Designing a minibinder against a DUF4157 domain-containing protein

The target is a DUF4157 domain-containing protein from Pseudomonadota, possibly a single domain of it: MKPGQRRGLTPGEITLGRSVFGDEMVWRKIRIHQASALGFGAMVPLGRTIIFSKWRAAHDFAAAPIWDQGWFVHELTHVWQAARGVVLAGAKLGALGKAAYAYEPNRPKLSAYNIERQAEIVRHLFLARADAPEQGAPSKDWLEKTWASR

The starting design is a minibinder of 65 residues: GEERRREIAELRRQLEDLVTTNEELVEEFKRQRPASEDDRREDRRIIAALRLQVRLLREALRRLP

In silico complex, binder last:
Amino acid sequence: MKPGQRRGLTPGEITLGRSVFGDEMVWRKIRIHQASALGFGAMVPLGRTIIFSKWRAAHDFAAAPIWDQGWFVHELTHVWQAARGVVLAGAKLGALGKAAYAYEPNRPKLSAYNIERQAEIVRHLFLARADAPEQGAPSKDWLEKTWASR
Amino acid sequence: GEERRREIAELRRQLEDLVTTNEELVEEFKRQRPASEDDRREDRRIIAALRLQVRLLREALRRLP
Repeated sequence: MKPGQRRGLTPGEITLGRSVFGDEMVWRKIRIHQASALGFGAMVPLGRTIIFSKWRAAHDFAAAPIWDQGWFVHELTHVWQAARGVVLAGAKLGALGKAAYAYEPNRPKLSAYNIERQAEIVRHLFLARADAPEQGAPSKDWLEKTWASR
Repeated sequence: GEERRREIAELRRQLEDLVTTNEELVEEFKRQRPASEDDRREDRRIIAALRLQVRLLREALRRLP
């Protein structure tokens, strides 16, 4: 992809996303936009568009290494949150200035975590299901139960 | 102490960077030529969301010590 380019999800990316989120999102409407203004990383400003920097964008995340697939799942979680009515702008501000991605597995419900920690929980779940658990992440059993609590 | 001042300075920098990035993204999306009305509506909502984020970020900056 080039800066300013926009695409829909590939069939492989839809399959990957469905493995986590099922039919909770309208997969054909999700767009990936590579932005020159975004220096590093990715974001979902609202709804169904995922914005990636050139350093994170891929032609097909389903063909990327497992760790990049995990970060794609992280961003898809933000699309999922928006689909459920979360106002991402306000919620993201609440996550700033903390170890926003680190969490303690001490709450029974996914909704008890801020939006970035929720996305990390779902990324950790994806990796655990793929037999590539992230070092230091909670057990697959905890991750499955927490995801089920949604 | 010194650890706390460093943490506040880093948070200020992060907030300032986010304001700049969101403002630049607004301009980028204003220049998009979406192929469908559905995508055009989504882009307008994205611009509004980015502008809301800028407002909230600036409020957070004003509240820093």

All structures and binding effects described here are predicted by computation, and none is measured.

What happens when the binder's Ala60 becomes Arg? Predicted binding stays about the same, and the starting design remains the parent, the best design so far on which each variant is built. Neither side chain makes a lasting contact with the target from this spot on helix 2. Elsewhere, binder Glu42 loses its hydrogen bond to the backbone of target Arg48, at no evident cost.

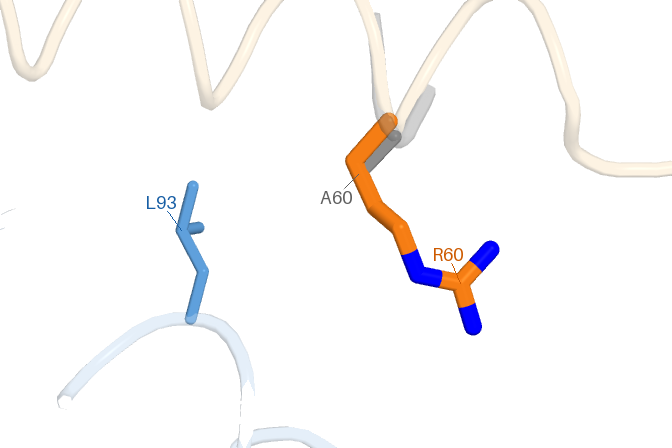
Ala60 to Arg near target Leu93, with the old side chain in gray, the new one in orange and the target in blue. In every panel, a dashed line is a polar contact in that particular model; the text goes by what most predictions agree on, which may be fewer bonds.

How does Ile46 to Arg fare, in the middle of helix 2? It is predicted to weaken binding greatly and is discarded. The isoleucine rests against target Pro45 and Thr49, whereas the arginine variant cannot be placed on the target with any confidence. A long, charged side chain probably suits this largely nonpolar patch poorly.

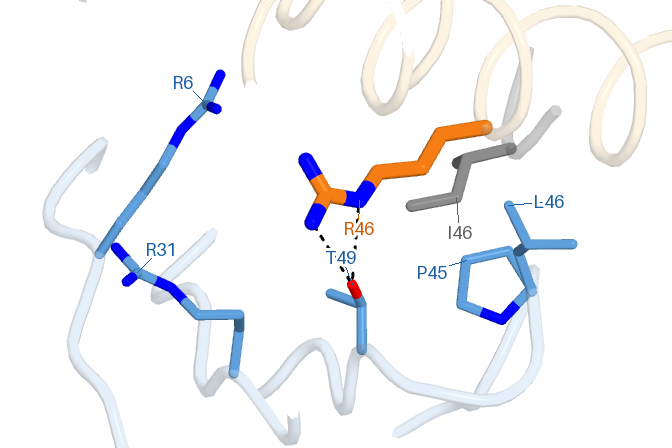
Ile46 to Arg, with target Arg6, Arg31, Pro45, Leu46 and Thr49.

Does Gln14 to Asn make a difference on helix 1? It is computed to be neutral, so the parent stays. Glutamine only grazes target Gly97, and asparagine, one carbon shorter, holds no contact at all. In this parent there seems to be little to lose.

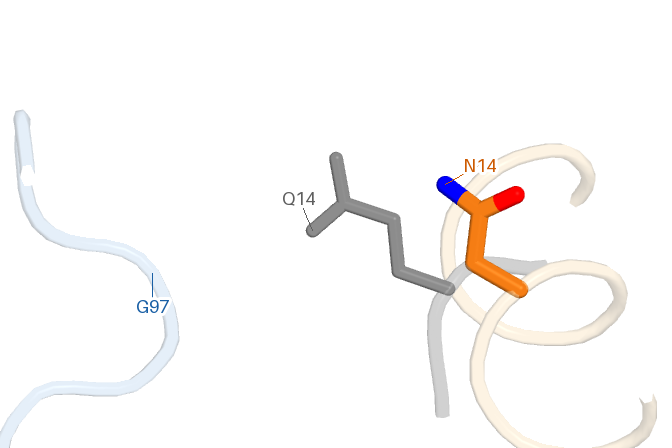
Gln14 to Asn beside target Gly97.

What about Glu42 to Phe on helix 2? This substitution is computed to be unfavorable and is not kept. Glutamate lies against target Arg48 and hydrogen bonds to its backbone, while the ring touches target Leu46 and Arg48 without that bond. Binder Asp39 also loses its salt bridges to target Arg31 and Arg48. The added packing apparently cannot make up for disturbing the polar network around these arginines.

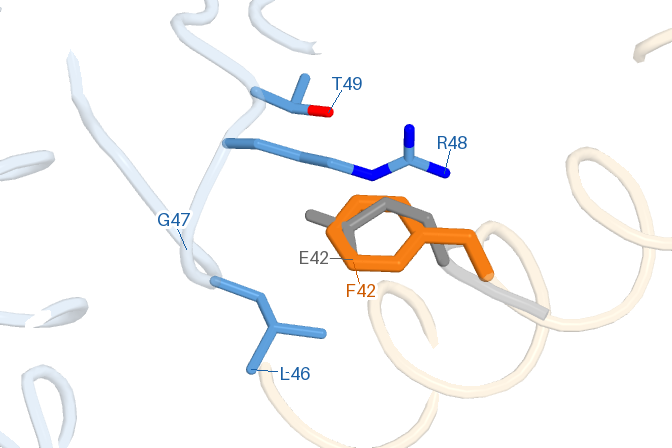
Glu42 to Phe, with target Leu46, Gly47, Arg48 and Thr49.

Farther along helix 2, what does Leu56 to Met do? Predicted binding hardly moves, and leucine stays. The flexible methionine reaches target Leu93 where leucine meets Ala89, and binder Gln53 also leaves target Ala89. It looks like an even trade between neighboring nonpolar surfaces.

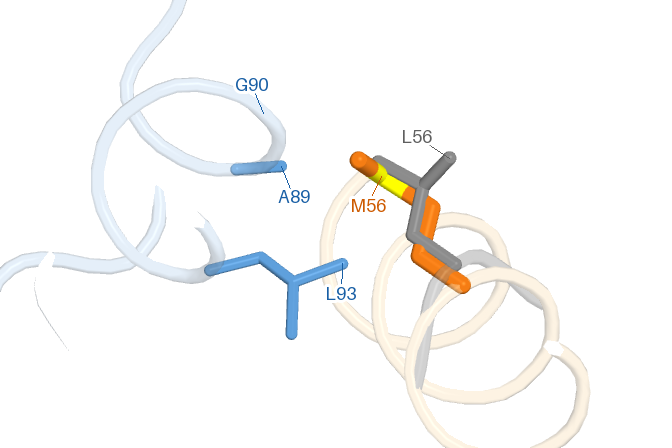
Leu56 to Met, with target Ala89, Gly90 and Leu93.

How does the design respond to Leu25 to Val on helix 1? The computed effect is negligible, and the parent is retained. Leucine nestles against target Ala37 and Ile51, which the shorter valine only skims. Other contacts rearrange, with binder Glu28 settling against target Ser36 and binder Asp39 trading target Arg31 for Arg6, which may offset the lost packing.

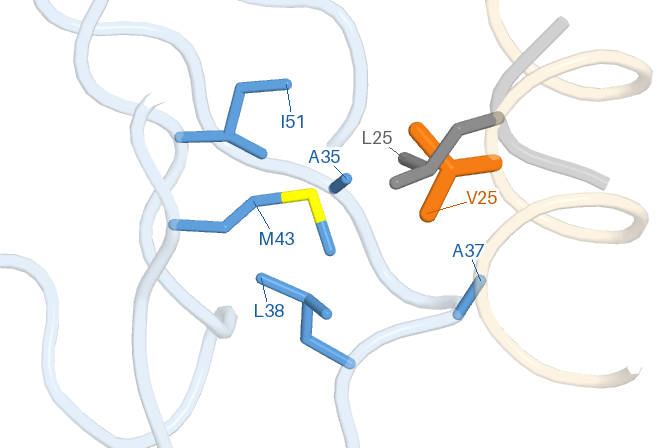
Leu25 to Val, with target Ala35, Ala37, Leu38, Met43 and Ile51.

What if Asp39 to Asn removes a charge from helix 2? Binding is predicted to be much the same, so the substitution is not adopted. Aspartate forms salt bridges with target Arg31 and Arg48, while neutral asparagine merely brushes target Arg6. Those bridges seem to contribute little here, as is common for charge pairs that compete with water.

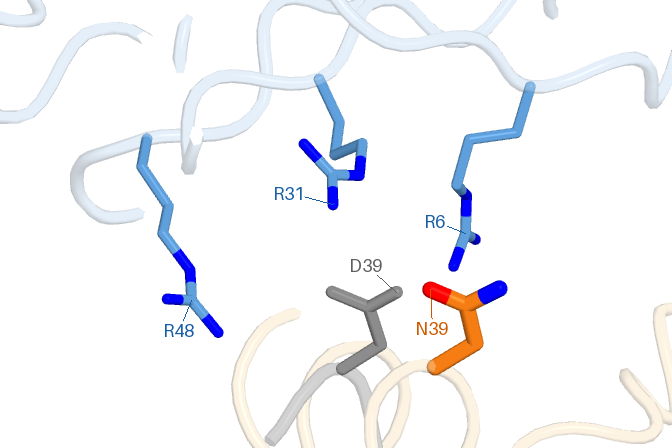
Asp39 to Asn among target Arg6, Arg31 and Arg48.

And what of reversing a nearby charge, with Arg41 to Glu? Computed binding is essentially unchanged, as is the parent. Neither residue engages the target from this helix 2 position, and the other contacts stay as they are.

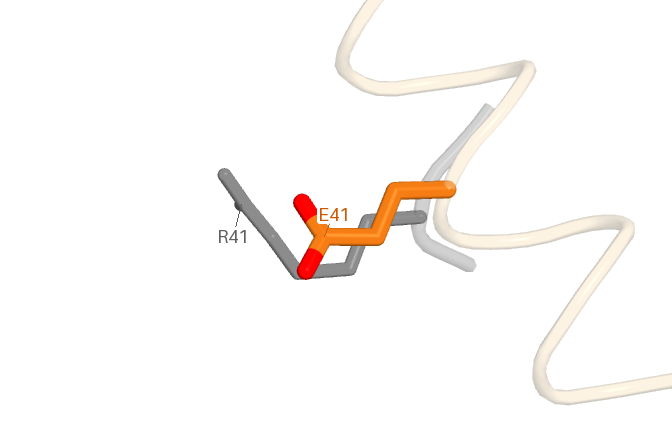
Arg41 to Glu, with no target residue close enough to draw.

What comes of pairing Phe29 to Ser with Asp43 to Tyr? The variant is predicted to weaken binding sharply and is dropped. On helix 1, Phe29 covers target His33 and Ile51, and serine reaches neither. On helix 2, tyrosine leans on target His33 in place of the aspartate's salt bridge to target Arg6. The whole binder shifts, pulling its Glu28 off target His33 and Ala35. Losing the phenyl ring may matter, but this variant cannot apportion the blame.

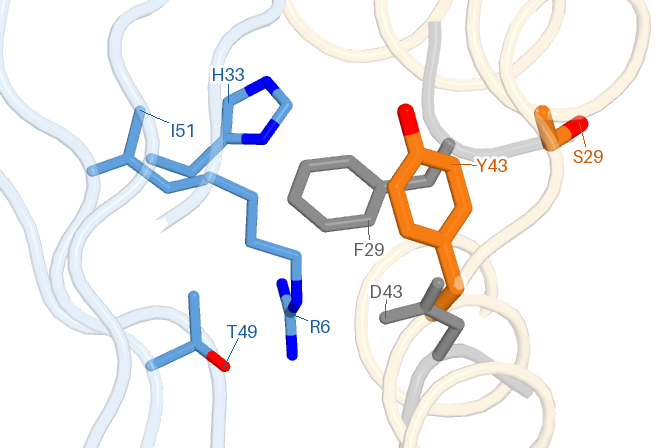
Phe29 to Ser and Asp43 to Tyr, with target Arg6, His33, Thr49 and Ile51.

How do Leu15 to Ala and Thr21 to Ile behave together on helix 1? They are predicted to strengthen binding, and this variant becomes the parent. Leu15 has only glancing contact with target Leu93 and Leu96, and alanine has none. Thr21 sits against target Leu38, whereas isoleucine meets target Phe40, a natural partner for a hydrocarbon side chain. Binder Leu25 also gains target Met43, and target Gly97 picks up packing from binder Leu11 and a backbone hydrogen bond from binder Gln14. The helix may be better seated, though neither substitution can be credited alone.

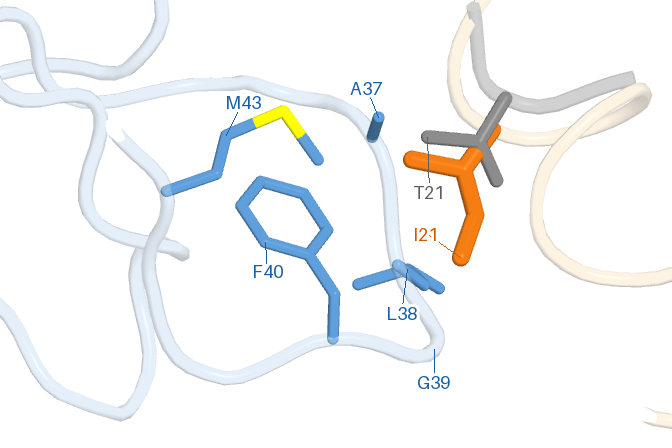
Thr21 to Ile, with target Ala37, Leu38, Gly39, Phe40 and Met43.

What is the effect of Leu57 to Ala, late in helix 2? It is computed to be roughly neutral and is not carried forward. Leucine presses against target Leu93, which alanine scarcely reaches, and binder Leu52 slips off target Ala89. A large side chain appears dispensable at position 57.

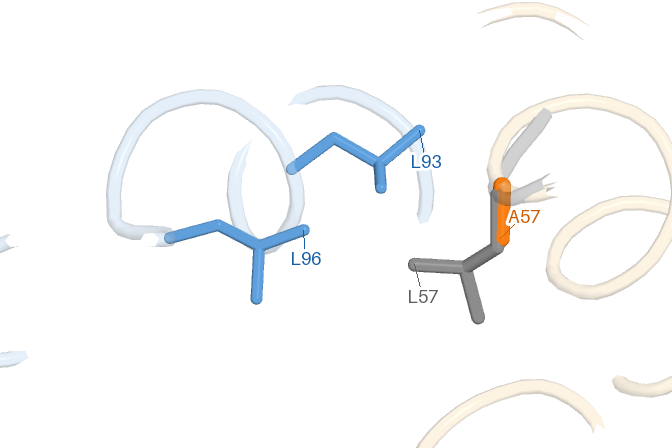
Leu57 to Ala, with target Leu93 and Leu96.

What happens with Glu28 to Leu plus Leu52 to Lys? The pair is computed to be strongly unfavorable, so the parent stands. Glu28, on helix 1, hydrogen bonds to target His33 and the backbone of target Ser36. Leucine still touches target His33 and Ala35, but its side chain cannot form such bonds. On helix 2, lysine gives up the contact Leu52 has with target Ala89, and binder Leu56 loses that residue too. Either the polar or the nonpolar losses could be responsible, or both.

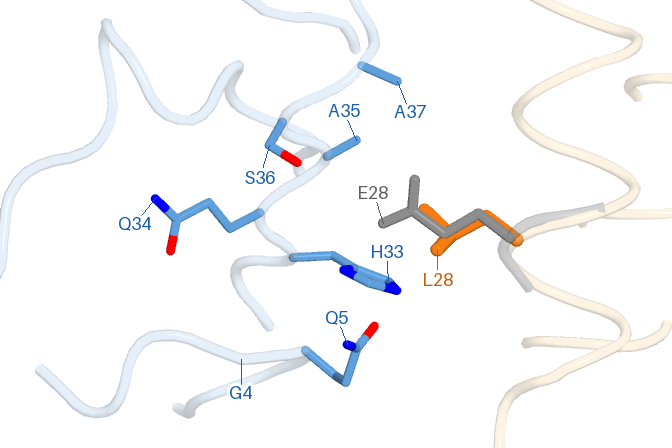
Glu28 to Leu, with target residues including His33, Ala35, Ser36 and Ala37.

How does Ile46 to Thr compare with the parent? It is predicted to weaken binding, and isoleucine stays. Here Ile46 spans target Pro45, Leu46 and Thr49, while the smaller, more polar threonine keeps only Pro45. Packing against target Phe40 and Ala89 is lost elsewhere. Together with the arginine variant, this suggests that the site needs a sizable nonpolar side chain.

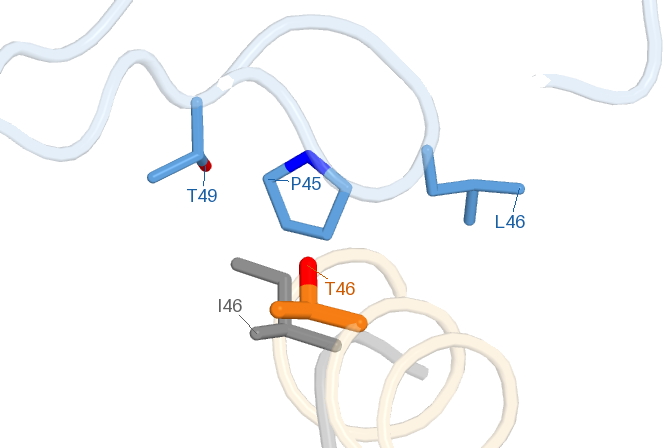
Ile46 to Thr, with target Pro45, Leu46 and Thr49.

What does Asp43 to Tyr do on its own? The computed effect is unfavorable, and the variant is set aside. Tyrosine lies against target Arg6 instead of forming a salt bridge with it, and binder Glu28 adds a hydrogen bond to target Ser36. The packing of this particular ring apparently does not repay the lost charge pair.

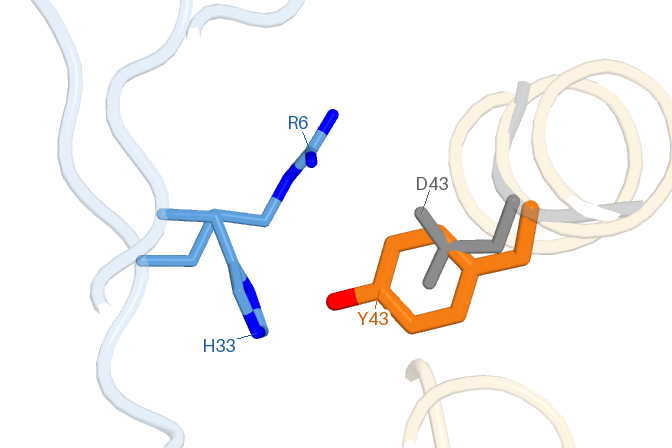
Asp43 to Tyr, with target Arg6 and His33.

Where does combining Glu28 to Thr with Leu56 to Val lead? Binding is predicted to weaken a great deal, and neither substitution is kept. Threonine hardly reaches target His33 and loses the glutamate's hydrogen bonds to it and to the target's Ser36 backbone. Valine holds target Leu93 but lets go of Ala89. The effects cannot be separated, although both variants that replace Glu28 do badly, hinting that its reach and polar tip matter.

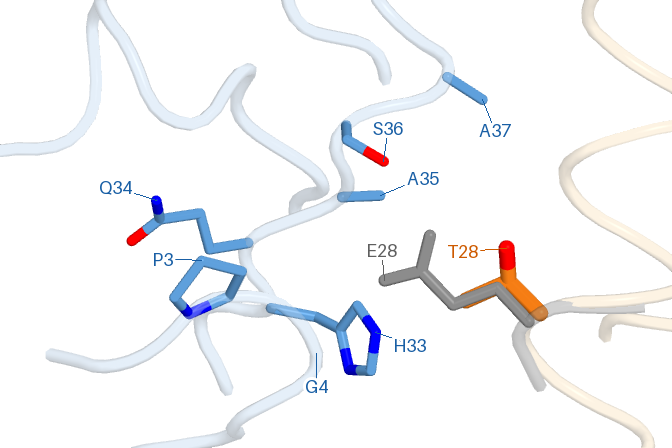
Glu28 to Thr, with target residues including Gly4, His33, Ala35 and Ser36.

What about Asp43 to Phe? This substitution is predicted to strengthen binding and joins the parent. The salt bridge to target Arg6 gives way to a ring that rests on both Arg6 and His33. Binder Glu28 exchanges its hydrogen bond to target His33 for one to Ser36, and binder Gln32 bonds to the histidine instead. Tyrosine in the same parent engages only Arg6, so its extra hydroxyl may keep the ring from settling against both residues, or may be costly to shield from water.

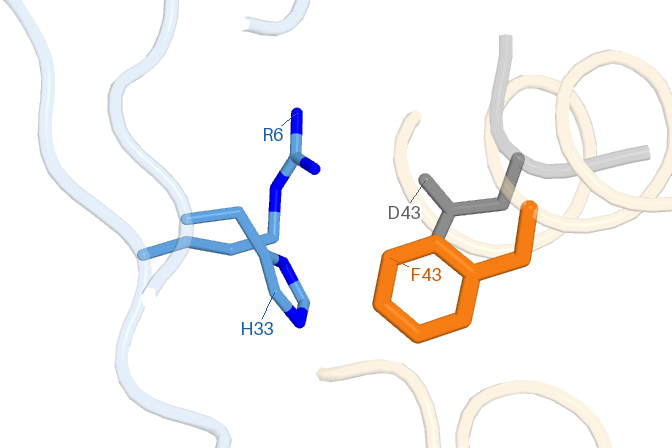
Asp43 to Phe, with target Arg6 and His33.

Back on helix 1, how does Gln14 to Trp turn out? It is computed to be unfavorable, so glutamine remains. Tryptophan lies across target Leu96 and Gly97 but gives up the hydrogen bond to the Gly97 backbone. This target loop may prefer a slim polar partner to a bulky ring. The neutral asparagine result is compatible with that, since its parent lacks the bond.

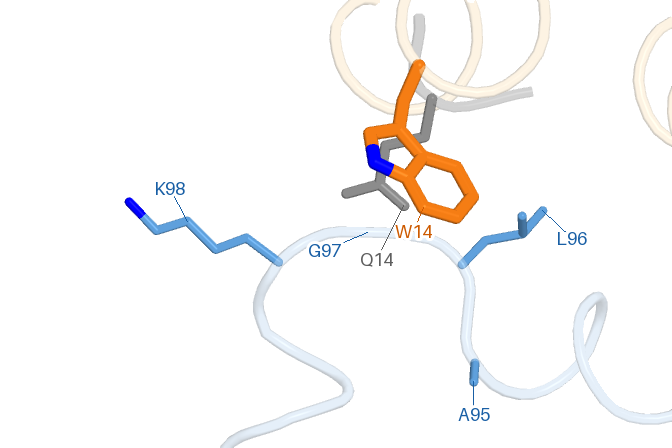
Gln14 to Trp, with target Ala95, Leu96, Gly97 and Lys98.

Does Arg33 to Glu, in the loop between the binder's helices, change anything? It is computed to be favorable and is carried forward. Neither residue has a stable contact with the target. Elsewhere, binder Leu25 moves from target Leu38 and Ile51 to Phe40, binder Ala49 gains target Pro45, and binder Gln32 loses its bond to target His33. These contacts do not clearly explain the result, though a more negative binder might suit the arginines at this site.

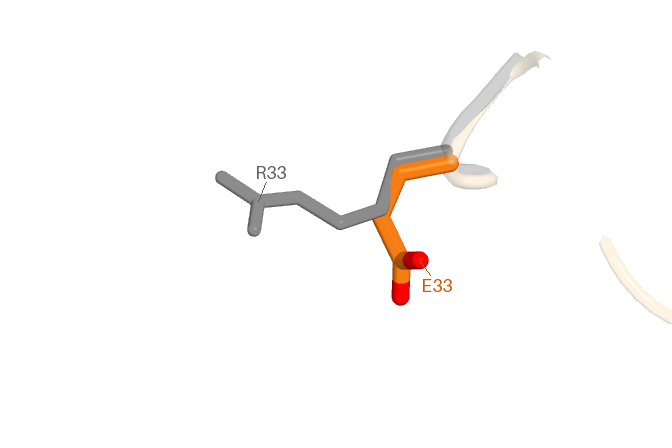
Arg33 to Glu, with no target residue near enough to show.

What follows from Asp39 to Gly on helix 2? The substitution is predicted to weaken binding and is rejected. In this parent, aspartate lies against target Arg6 and forms a salt bridge with it, while glycine makes only faint contact. Binder Asp38 loses its bridge to target Arg48, and binder Ile21 and Leu25 leave target Phe40. Since asparagine is tolerated in an earlier parent, charge may not be the whole story, and glycine may also loosen the helix.

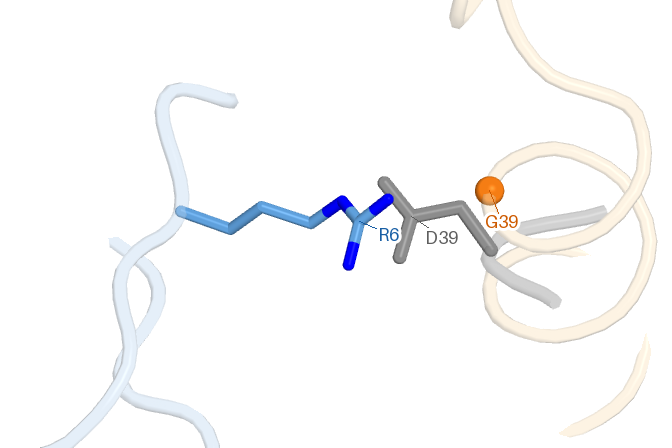
Asp39 to Gly beside target Arg6.

The best design carries Leu15 to Ala, Thr21 to Ile, Arg33 to Glu and Asp43 to Phe. It is predicted to bind far more strongly than the starting design, and its interface is modelled with confidence.

Its sequence is: GEERRREIAELRRQAEDLVTINEELVEEFKRQEPASEDDRREFRRIIAALRLQVRLLREALRRLP

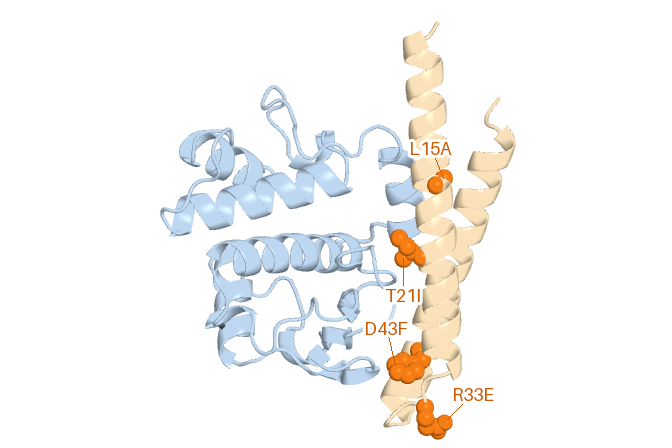
The whole final complex, with the target in pale blue, the binder in pale orange and the side chains that differ from the start as orange spheres.

For this target, the predictions favor nonpolar side chains along both binder helices. On helix 1, Ile21 and Leu25 meet target Phe40, with Leu25 also reaching Met43, and binder Phe29 covers target His33 and Ile51. On helix 2, the clearest preferences are isoleucine at 46, against target Pro45 and Thr49, and phenylalanine at 43, against target Arg6 and His33. Binder Leu52, Leu56 and Leu57 line the target helix at Ala89 and Leu93. There is some latitude, as valine at 25, methionine at 56 and alanine at 57 are each tolerated where tried.

Around this packing, the predictions favor polar side chains that reach the target's backbone, with binder Gln14 bonding to target Gly97 and binder Glu28 to target Ser36 and Ala37. They also favor acidic residues, with binder Asp38, Asp39 and Glu42 facing target Arg48 and Arg6, and glutamate at loop position 33. They argue against arginine or threonine at 46, tyrosine at 43, phenylalanine at 42, tryptophan at 14 and glycine at 39. Replacing binder Glu28 or Phe29 also looks risky, although that evidence comes only from paired substitutions.